Shaping a minibinder for a bacterial TIGR02646 family protein

This site poses a problem of mixed chemistry. Its strands and loops place aromatic, hydroxyl, acidic and basic groups close together, while the neighboring helices carry lysine and arginine. A binder has to cover the nonpolar patches and still give the polar groups suitable partners.

The target is a bacterial TIGR02646 family protein: MRGIQKGRPPRNVSPDGQNRRSWEQAEAEFSGSLQSAIDRAPHARATFNALDKHKLREVLYQEQGGLCVYCESRVKEGHPPPRIDHWLPLTARPDLALHWPNLYLSCAATHHCDSRKGDTPLRADSADPDLPWPVQKAYEVCIGFTSLGEIYVRTDAPLDDAQRRALILTLGTVHDDTTKDNGILNLNHPALIAARRAALDGEKRRLERDFAGRATTPEARAERANHLKEQPRLPEFVSIRIRWLDKTLGKAK

The starting binder is a helical minibinder of 65 residues: SKELEKLREELMKFLEEHGPDMTEEQYEEMLDKFEEFAFRHPEHKPEVEEMIRRLERVFLQNHNR

Predicted structure:
Amino acid sequence: MRGIQKGRPPRNVSPDGQNRRSWEQAEAEFSGSLQSAIDRAPHARATFNALDKHKLREVLYQEQGGLCVYCESRVKEGHPPPRIDHWLPLTARPDLALHWPNLYLSCAATHHCDSRKGDTPLRADSADPDLPWPVQKAYEVCIGFTSLGEIYVRTDAPLDDAQRRALILTLGTVHDDTTKDNGILNLNHPALIAARRAALDGEKRRLERDFAGRATTPEARAERANHLKEQPRLPEFVSIRIRWLDKTLGKAK
Amino acid sequence: SKELEKLREELMKFLEEHGPDMTEEQYEEMLDKFEEFAFRHPEHKPEVEEMIRRLERVFLQNHNR
């Protein structure tokens, strides 16, 4: 999971039909109608469902380098389509249904990421309505990967004990052979572990091929890491690649 | 080979002494040793990968609880 730089919302949002509303107009109209709604969450859901989802996905895709906000798999149009994730769930914060910093793009997988998260808050101990955006940037420095593709909370993460336990619950664990689908996002799902490992092994093979006899130089690793970070369309599972390039034999003794 | 068996013995001793309280720094240092050995001895990559699996299982037990 990596930090996302939120940009501007789509310039033109049309519900099915013909309306050439700006995002700001749509948000203002929604805010006004929500104040008089009897059932706020259903009203917010109906308003969101009427938006042109293709335009939303297109902008979110660009913001996220083409990757799922949680697992970093390639987001692809298809059936089912990619999911538009409300960071603060629509059922808890219907007022944020059209708030651009609350919107992200997730893969359509059924057992992890947005489909598993559903209406579960990612920080169950947080009730702050002004939660900082993007929250995922704070998580980026707290997250590590094993060489086998497992995700974990780093020992040196700047977290207190409650925050650490909440992040572990968010990611999910692997240490217990008797648990299969755990954590809010289930990011240690076997398919994701295998995919991250394949991405890392591919990065190692690329380094061996491109820098024969030189694969361990700090300059070569830094050049590769910078190249990955600069791509407008990121490679899948980019974080495990960059983390390996940054931590490895390139560190001075 | 003698070098592989010495590496295996080092892993077992390390897990015995530090397994319950392995720090991330200790984990990274051991991982670097295994990856360097696998680079120098590609014929032993499967065995080294098995050692890495054992190391990382113990590490995760301590850090995702």

All structures and outcomes here come from computer prediction, and none is measured. Every replacement is in the binder, and each mutant is compared with the template, the best design up to that point.

1. Suppose someone swaps in R53V/F59A. Is that an upgrade for binding? Yes, a predicted upgrade, and this mutant becomes the template. In helix 3, valine keeps the packing against target L148 while removing a positive charge near target R197, which plausibly relieves repulsion. Alanine gives up the contact F59 makes with target Y152. This pair alone cannot separate the two effects.

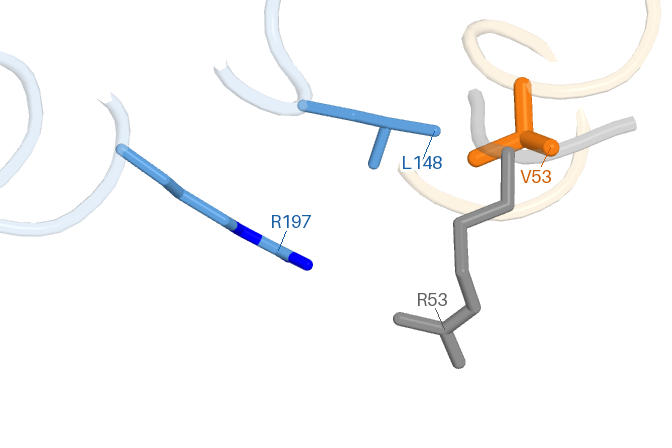
R53V beside target L148 and R197, with the old side chain gray, the new one orange and target residues blue. Throughout, dashed lines are the polar contacts of just the one model drawn; the text follows the consensus of the predictions, so the two can differ.

2. Should E25W/K45Y go into affinity maturation? No, it is predicted to undermine binding badly. E25 in helix 2 only grazes target K251, and K45 in helix 3 has no lasting partner. With both aromatic rings present, no reliable binding arrangement emerges, a failure the old contacts do not explain.

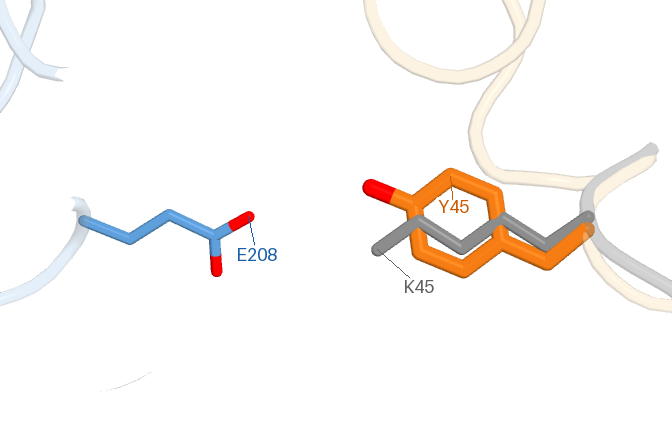
K45Y near target E208, with the mutant overlaid on the template's pose.

3. After E35R/K45G, how well does this binder bind? Far less well, by prediction, and its placement becomes uncertain. E35 in helix 2 forms a salt bridge with target K204 and a hydrogen bond to target W244. Arginine would bring like charges together there, and glycine may loosen helix 3. Either could be responsible.

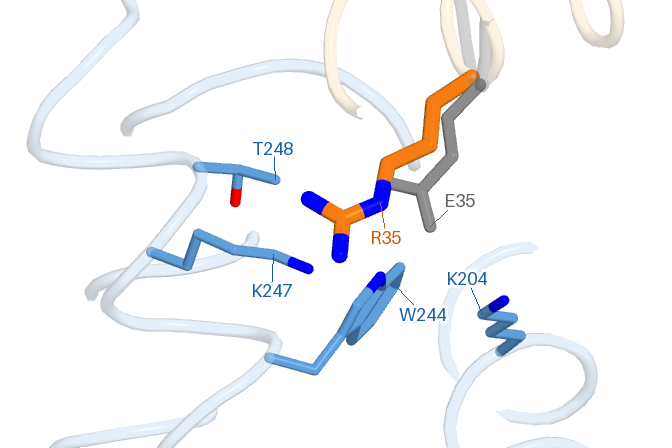
E35R among target K204, W244 and K247, with the mutant overlaid on the template's pose.

4. Does binding rise after E28W/R65K? No, predicted binding falls steeply, leaving no dependable model of the complex. E28 in helix 2 pairs with target R154 and K251 and rests against target K247. Tryptophan adds bulk and cannot supply that charge. It is the likelier culprit, since the terminal R65 has no regular contact, but it is not tested alone.

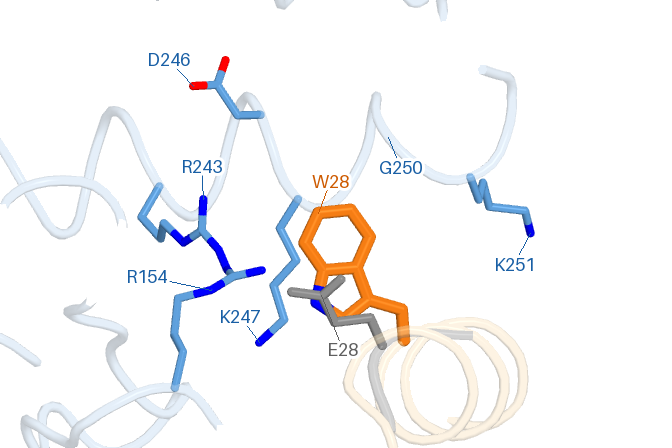
E28W near target R154, K247 and K251.

5. Would swapping in E56M be an upgrade? No, it is a large predicted downgrade, with no convincing fit to the target. E56 in helix 3 lies against target T146 and S147 and hydrogen-bonds to both the side chain and backbone of S147. Methionine has similar reach but no carboxylate, suggesting that those bonds help position the binder.

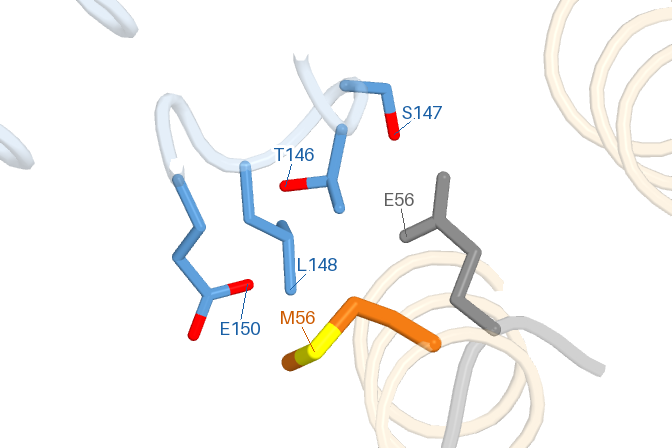
E56M beside target T146, S147, L148 and E150.

6. Does N64H belong in affinity maturation? It is optional, as predicted binding seems unaffected, and the template stays. In the binder's tail, asparagine and histidine both lean on target T173, so the ring appears to add little.

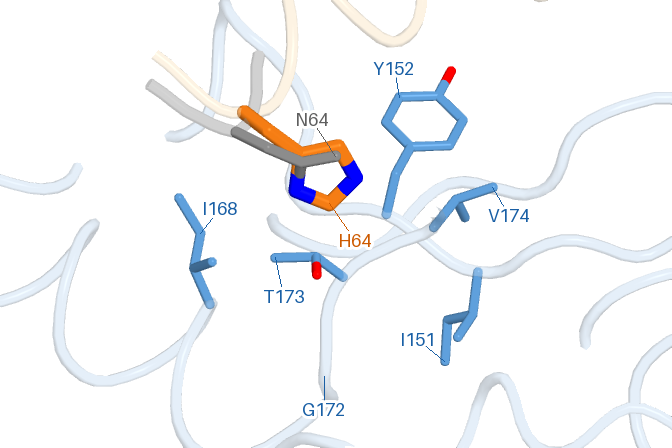
N64H near target Y152, T173 and V174.

7. How well does the binder hold after E28D/N64K? Probably less well than before, according to the prediction. The shorter D28 pairs with target R243 in place of R154 and K251 and no longer rests on target K247. K64 loses touch with target T173. Either loss could contribute.

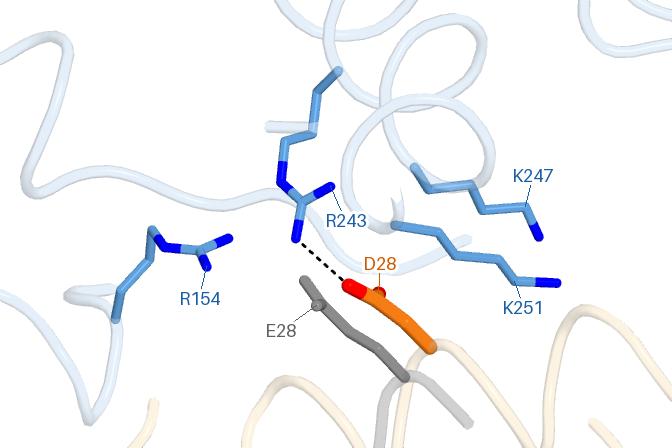
E28D among target R154, R243, K247 and K251.

8. Does binding rise with E56Y/R57E? No, in the model it falls, and the binder sits differently. Y56 leaves target T146 and S147, packing on target T155 and hydrogen-bonding to R164 and the V153 backbone. Reversing the charge at neighboring position 57 removes its salt bridge with target E150. The new contacts apparently fail to repay these losses.

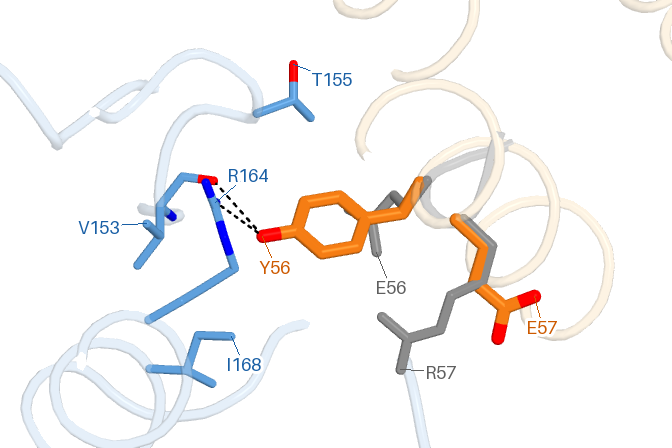
E56Y/R57E near target V153, T155, R164 and I168, with the old binder overlaid on the new pose.

9. Suppose E29N goes in. Is that an upgrade? No, the prediction is more of a wash, and it is not kept. Neither side chain at this helix 2 position engages the target consistently, so the lost charge seems to cost little.

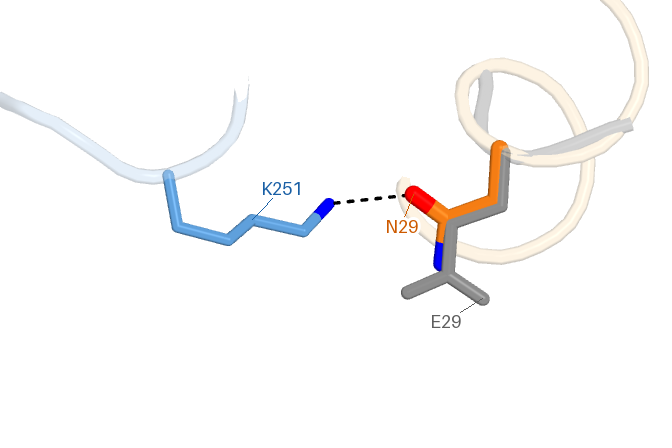
E29N near target K251.

10. Should R65N go into affinity maturation? It is optional, with computed binding about level, and the template is unchanged. The terminal arginine has no settled partner, and asparagine merely brushes target R164 and I168, probably too lightly to matter.

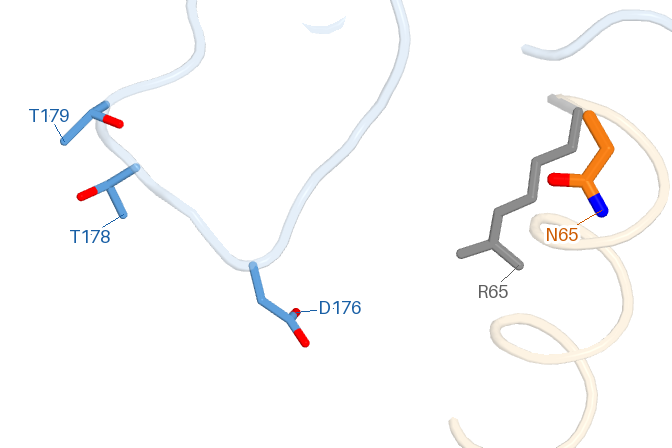
R65N near target D176, T178 and T179.

11. After E24Q, how well does this binder bind? Probably better than before, by prediction, and this becomes the template. In helix 2, E24 forms a salt bridge with target R154 but also sits close to acidic target D156. Glutamine gives up that bridge and some packing on target Y152, yet keeps the hydrogen bonds to target Y152 and T155 and adds one from its own backbone to T155. Relief of repulsion with polar bonding intact is the likely benefit. Elsewhere, binder K45 pairs with target E208.

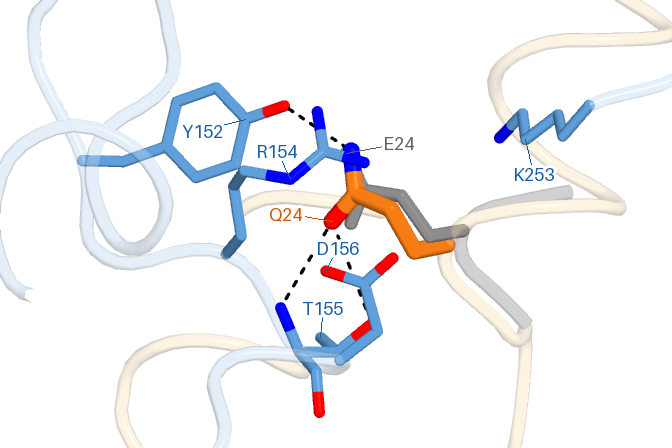
E24Q beside target Y152, R154, T155 and D156.

12. Does binding rise after E28W/L60N? No, it is predicted to fall sharply, with no trustworthy docking. Tryptophan removes the salt bridge from E28 to target R154, while asparagine puts a polar group where L60, in helix 3, covers target T146 and Y152. Both mutants containing W28 fare badly, though each has a second replacement that could share the blame.

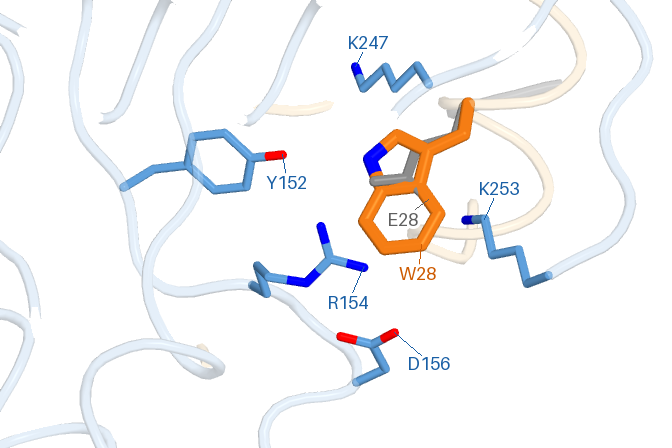
E28W near target Y152, R154 and K247, with the mutant overlaid on the template's pose.

13. Would Q24L be an upgrade? No, it is a severe predicted downgrade, and the binder's position is left unresolved. Leucine is neutral like glutamine, but its side chain cannot hydrogen-bond to target Y152 or T155. Removing the charge at position 24 therefore seems helpful only when a polar group remains.

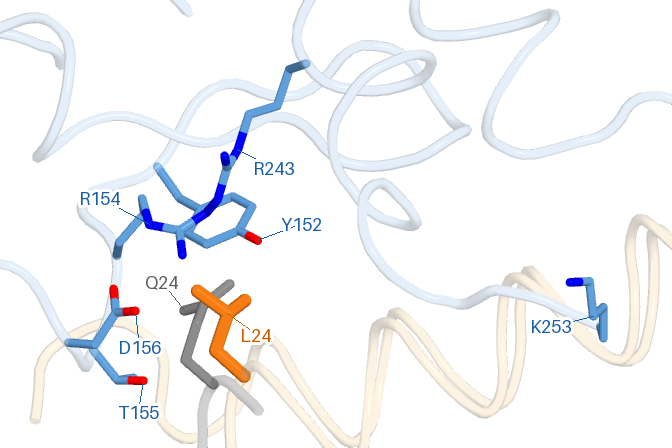
Q24L beside target Y152, R154, T155 and D156.

14. Is N64M worth taking into affinity maturation? It is optional, since predicted binding hardly moves, and it is left out. Methionine packs on target Y152 and T173, where asparagine only skims T173. Meanwhile binder F39 loses contact with target T216, which may offset the gain.

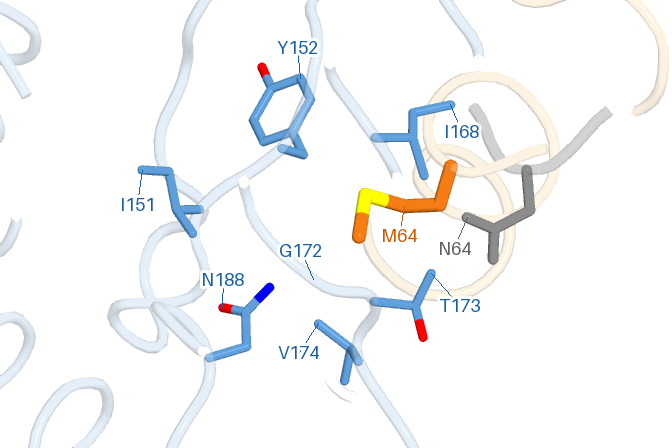
N64M near target Y152, T173 and V174.

15. How well does the binder hold after L31H/E35D? Probably about as well as before, in the model, so the template stands. Both leucine and histidine at position 31 in helix 2 touch the target only lightly. D35 keeps the salt bridge to target K204 and the hydrogen bond to W244, adds a bridge to K247, and joins binder F39 in packing on W244. The extra contacts bring no net gain, but a shorter acid appears acceptable.

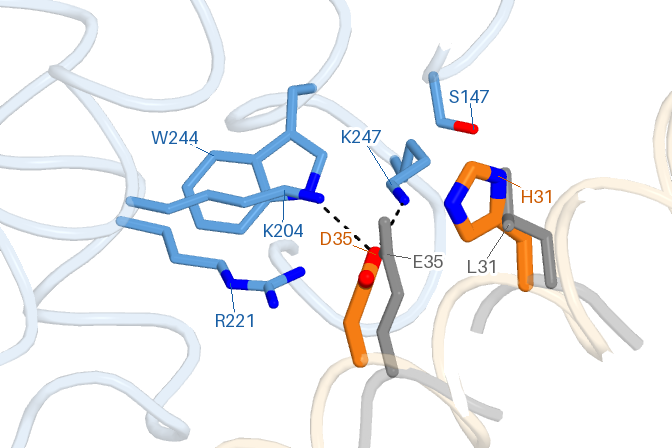
L31H/E35D near target S147, K204, W244 and K247.

16. Does binding rise after A59F? Yes, predicted binding rises, and this mutant becomes the template. The restored ring packs on target Y152 and T155, where alanine makes no steady contact. Binder N64 also settles on Y152 and hydrogen-bonds to the target V153 backbone, although E56 nears the like-charged target E150 and K45 loses target E208. This suggests that R53V drove the first mutant's gain, though position 24 has changed since then.

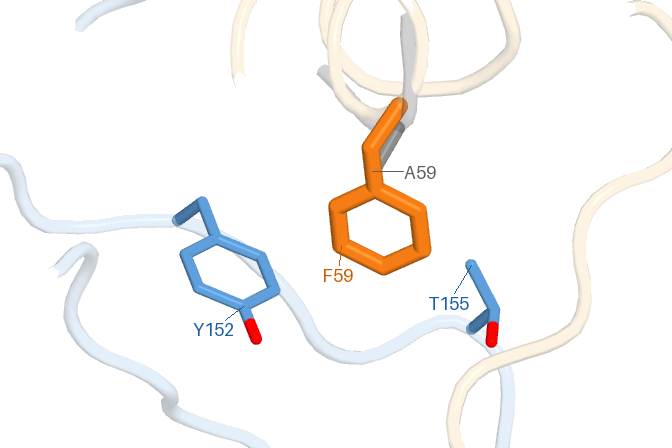
A59F beside target Y152 and T155.

17. Suppose someone swaps in E29D. Is that an upgrade? No, it is a predicted wash and is not carried forward. Aspartate turns a glancing contact with target K251 into a salt bridge. As with asparagine here, little changes overall, perhaps because this position is peripheral.

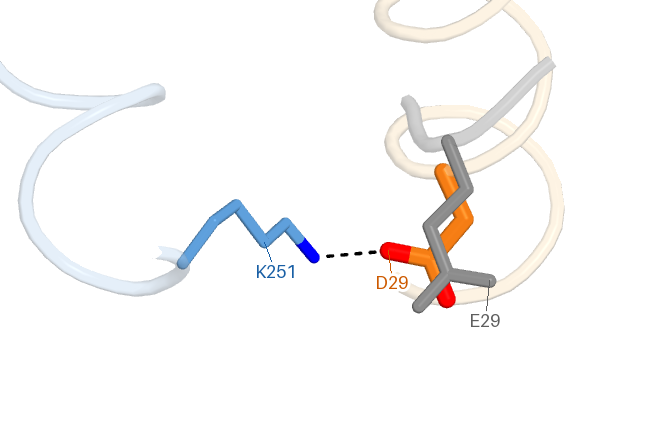
E29D near target K251.

18. Should E28D go into affinity maturation? It is optional, as modelled binding seems unaffected, and the template stays. Aspartate keeps the salt bridge to target R154 and gains one to K247, while binder D32 and E35 lose theirs to that lysine. The acids seem simply to trade a partner. This hints that N64K hurt the earlier E28D/N64K mutant, but the templates differ.

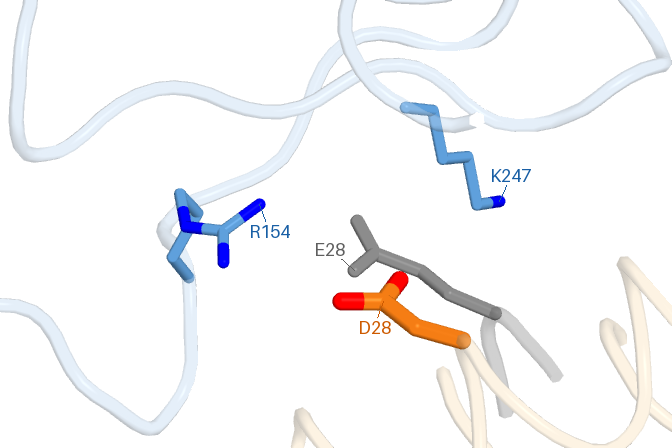
E28D beside target R154 and K247.

The best design is the start with E24Q/R53V and its original F59 restored. It is predicted to bind far better than the start, with a confidently modelled interface: SKELEKLREELMKFLEEHGPDMTQEQYEEMLDKFEEFAFRHPEHKPEVEEMIVRLERVFLQNHNR

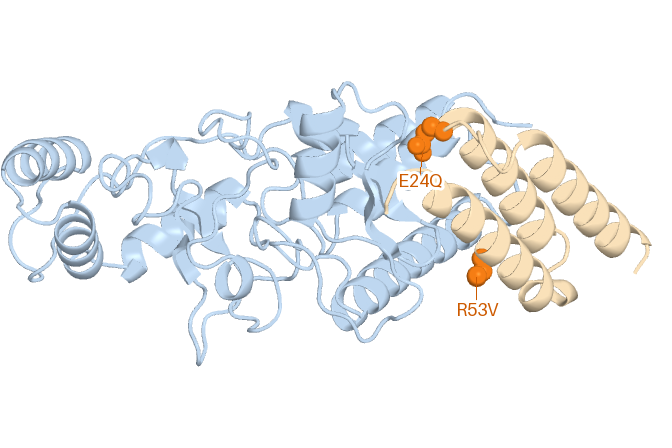
The final complex, with the target pale blue, the binder pale orange and side chains that differ from the start as orange spheres.

What does this target want from a binder? Along helix 2, the predictions favor a neutral hydrogen-bonding side chain at position 24, where glutamine meets target Y152 and T155. They also favor acids at 28 and 35, facing target R154, K204 and K247, with either length apparently tolerated. Binder D32 and E49 add salt bridges to target K247 and R197 but are untested.

Along helix 3, the predictions favor valine at 53 against target L148, glutamate at 56 for target S147, and phenylalanine at 59 on target Y152. Binder R57, paired with target E150, and L60, packed on target T146, Y152 and V174, look worth keeping, though neither is replaced alone. Positions 29, 64 and 65 tolerate the single replacements tried.

The clearest thing to avoid is a nonpolar side chain in place of the hydrogen-bonding ones at 24 or 56. With less certainty, the predictions also disfavor tryptophan at 28 and positive charge at 35 or 53.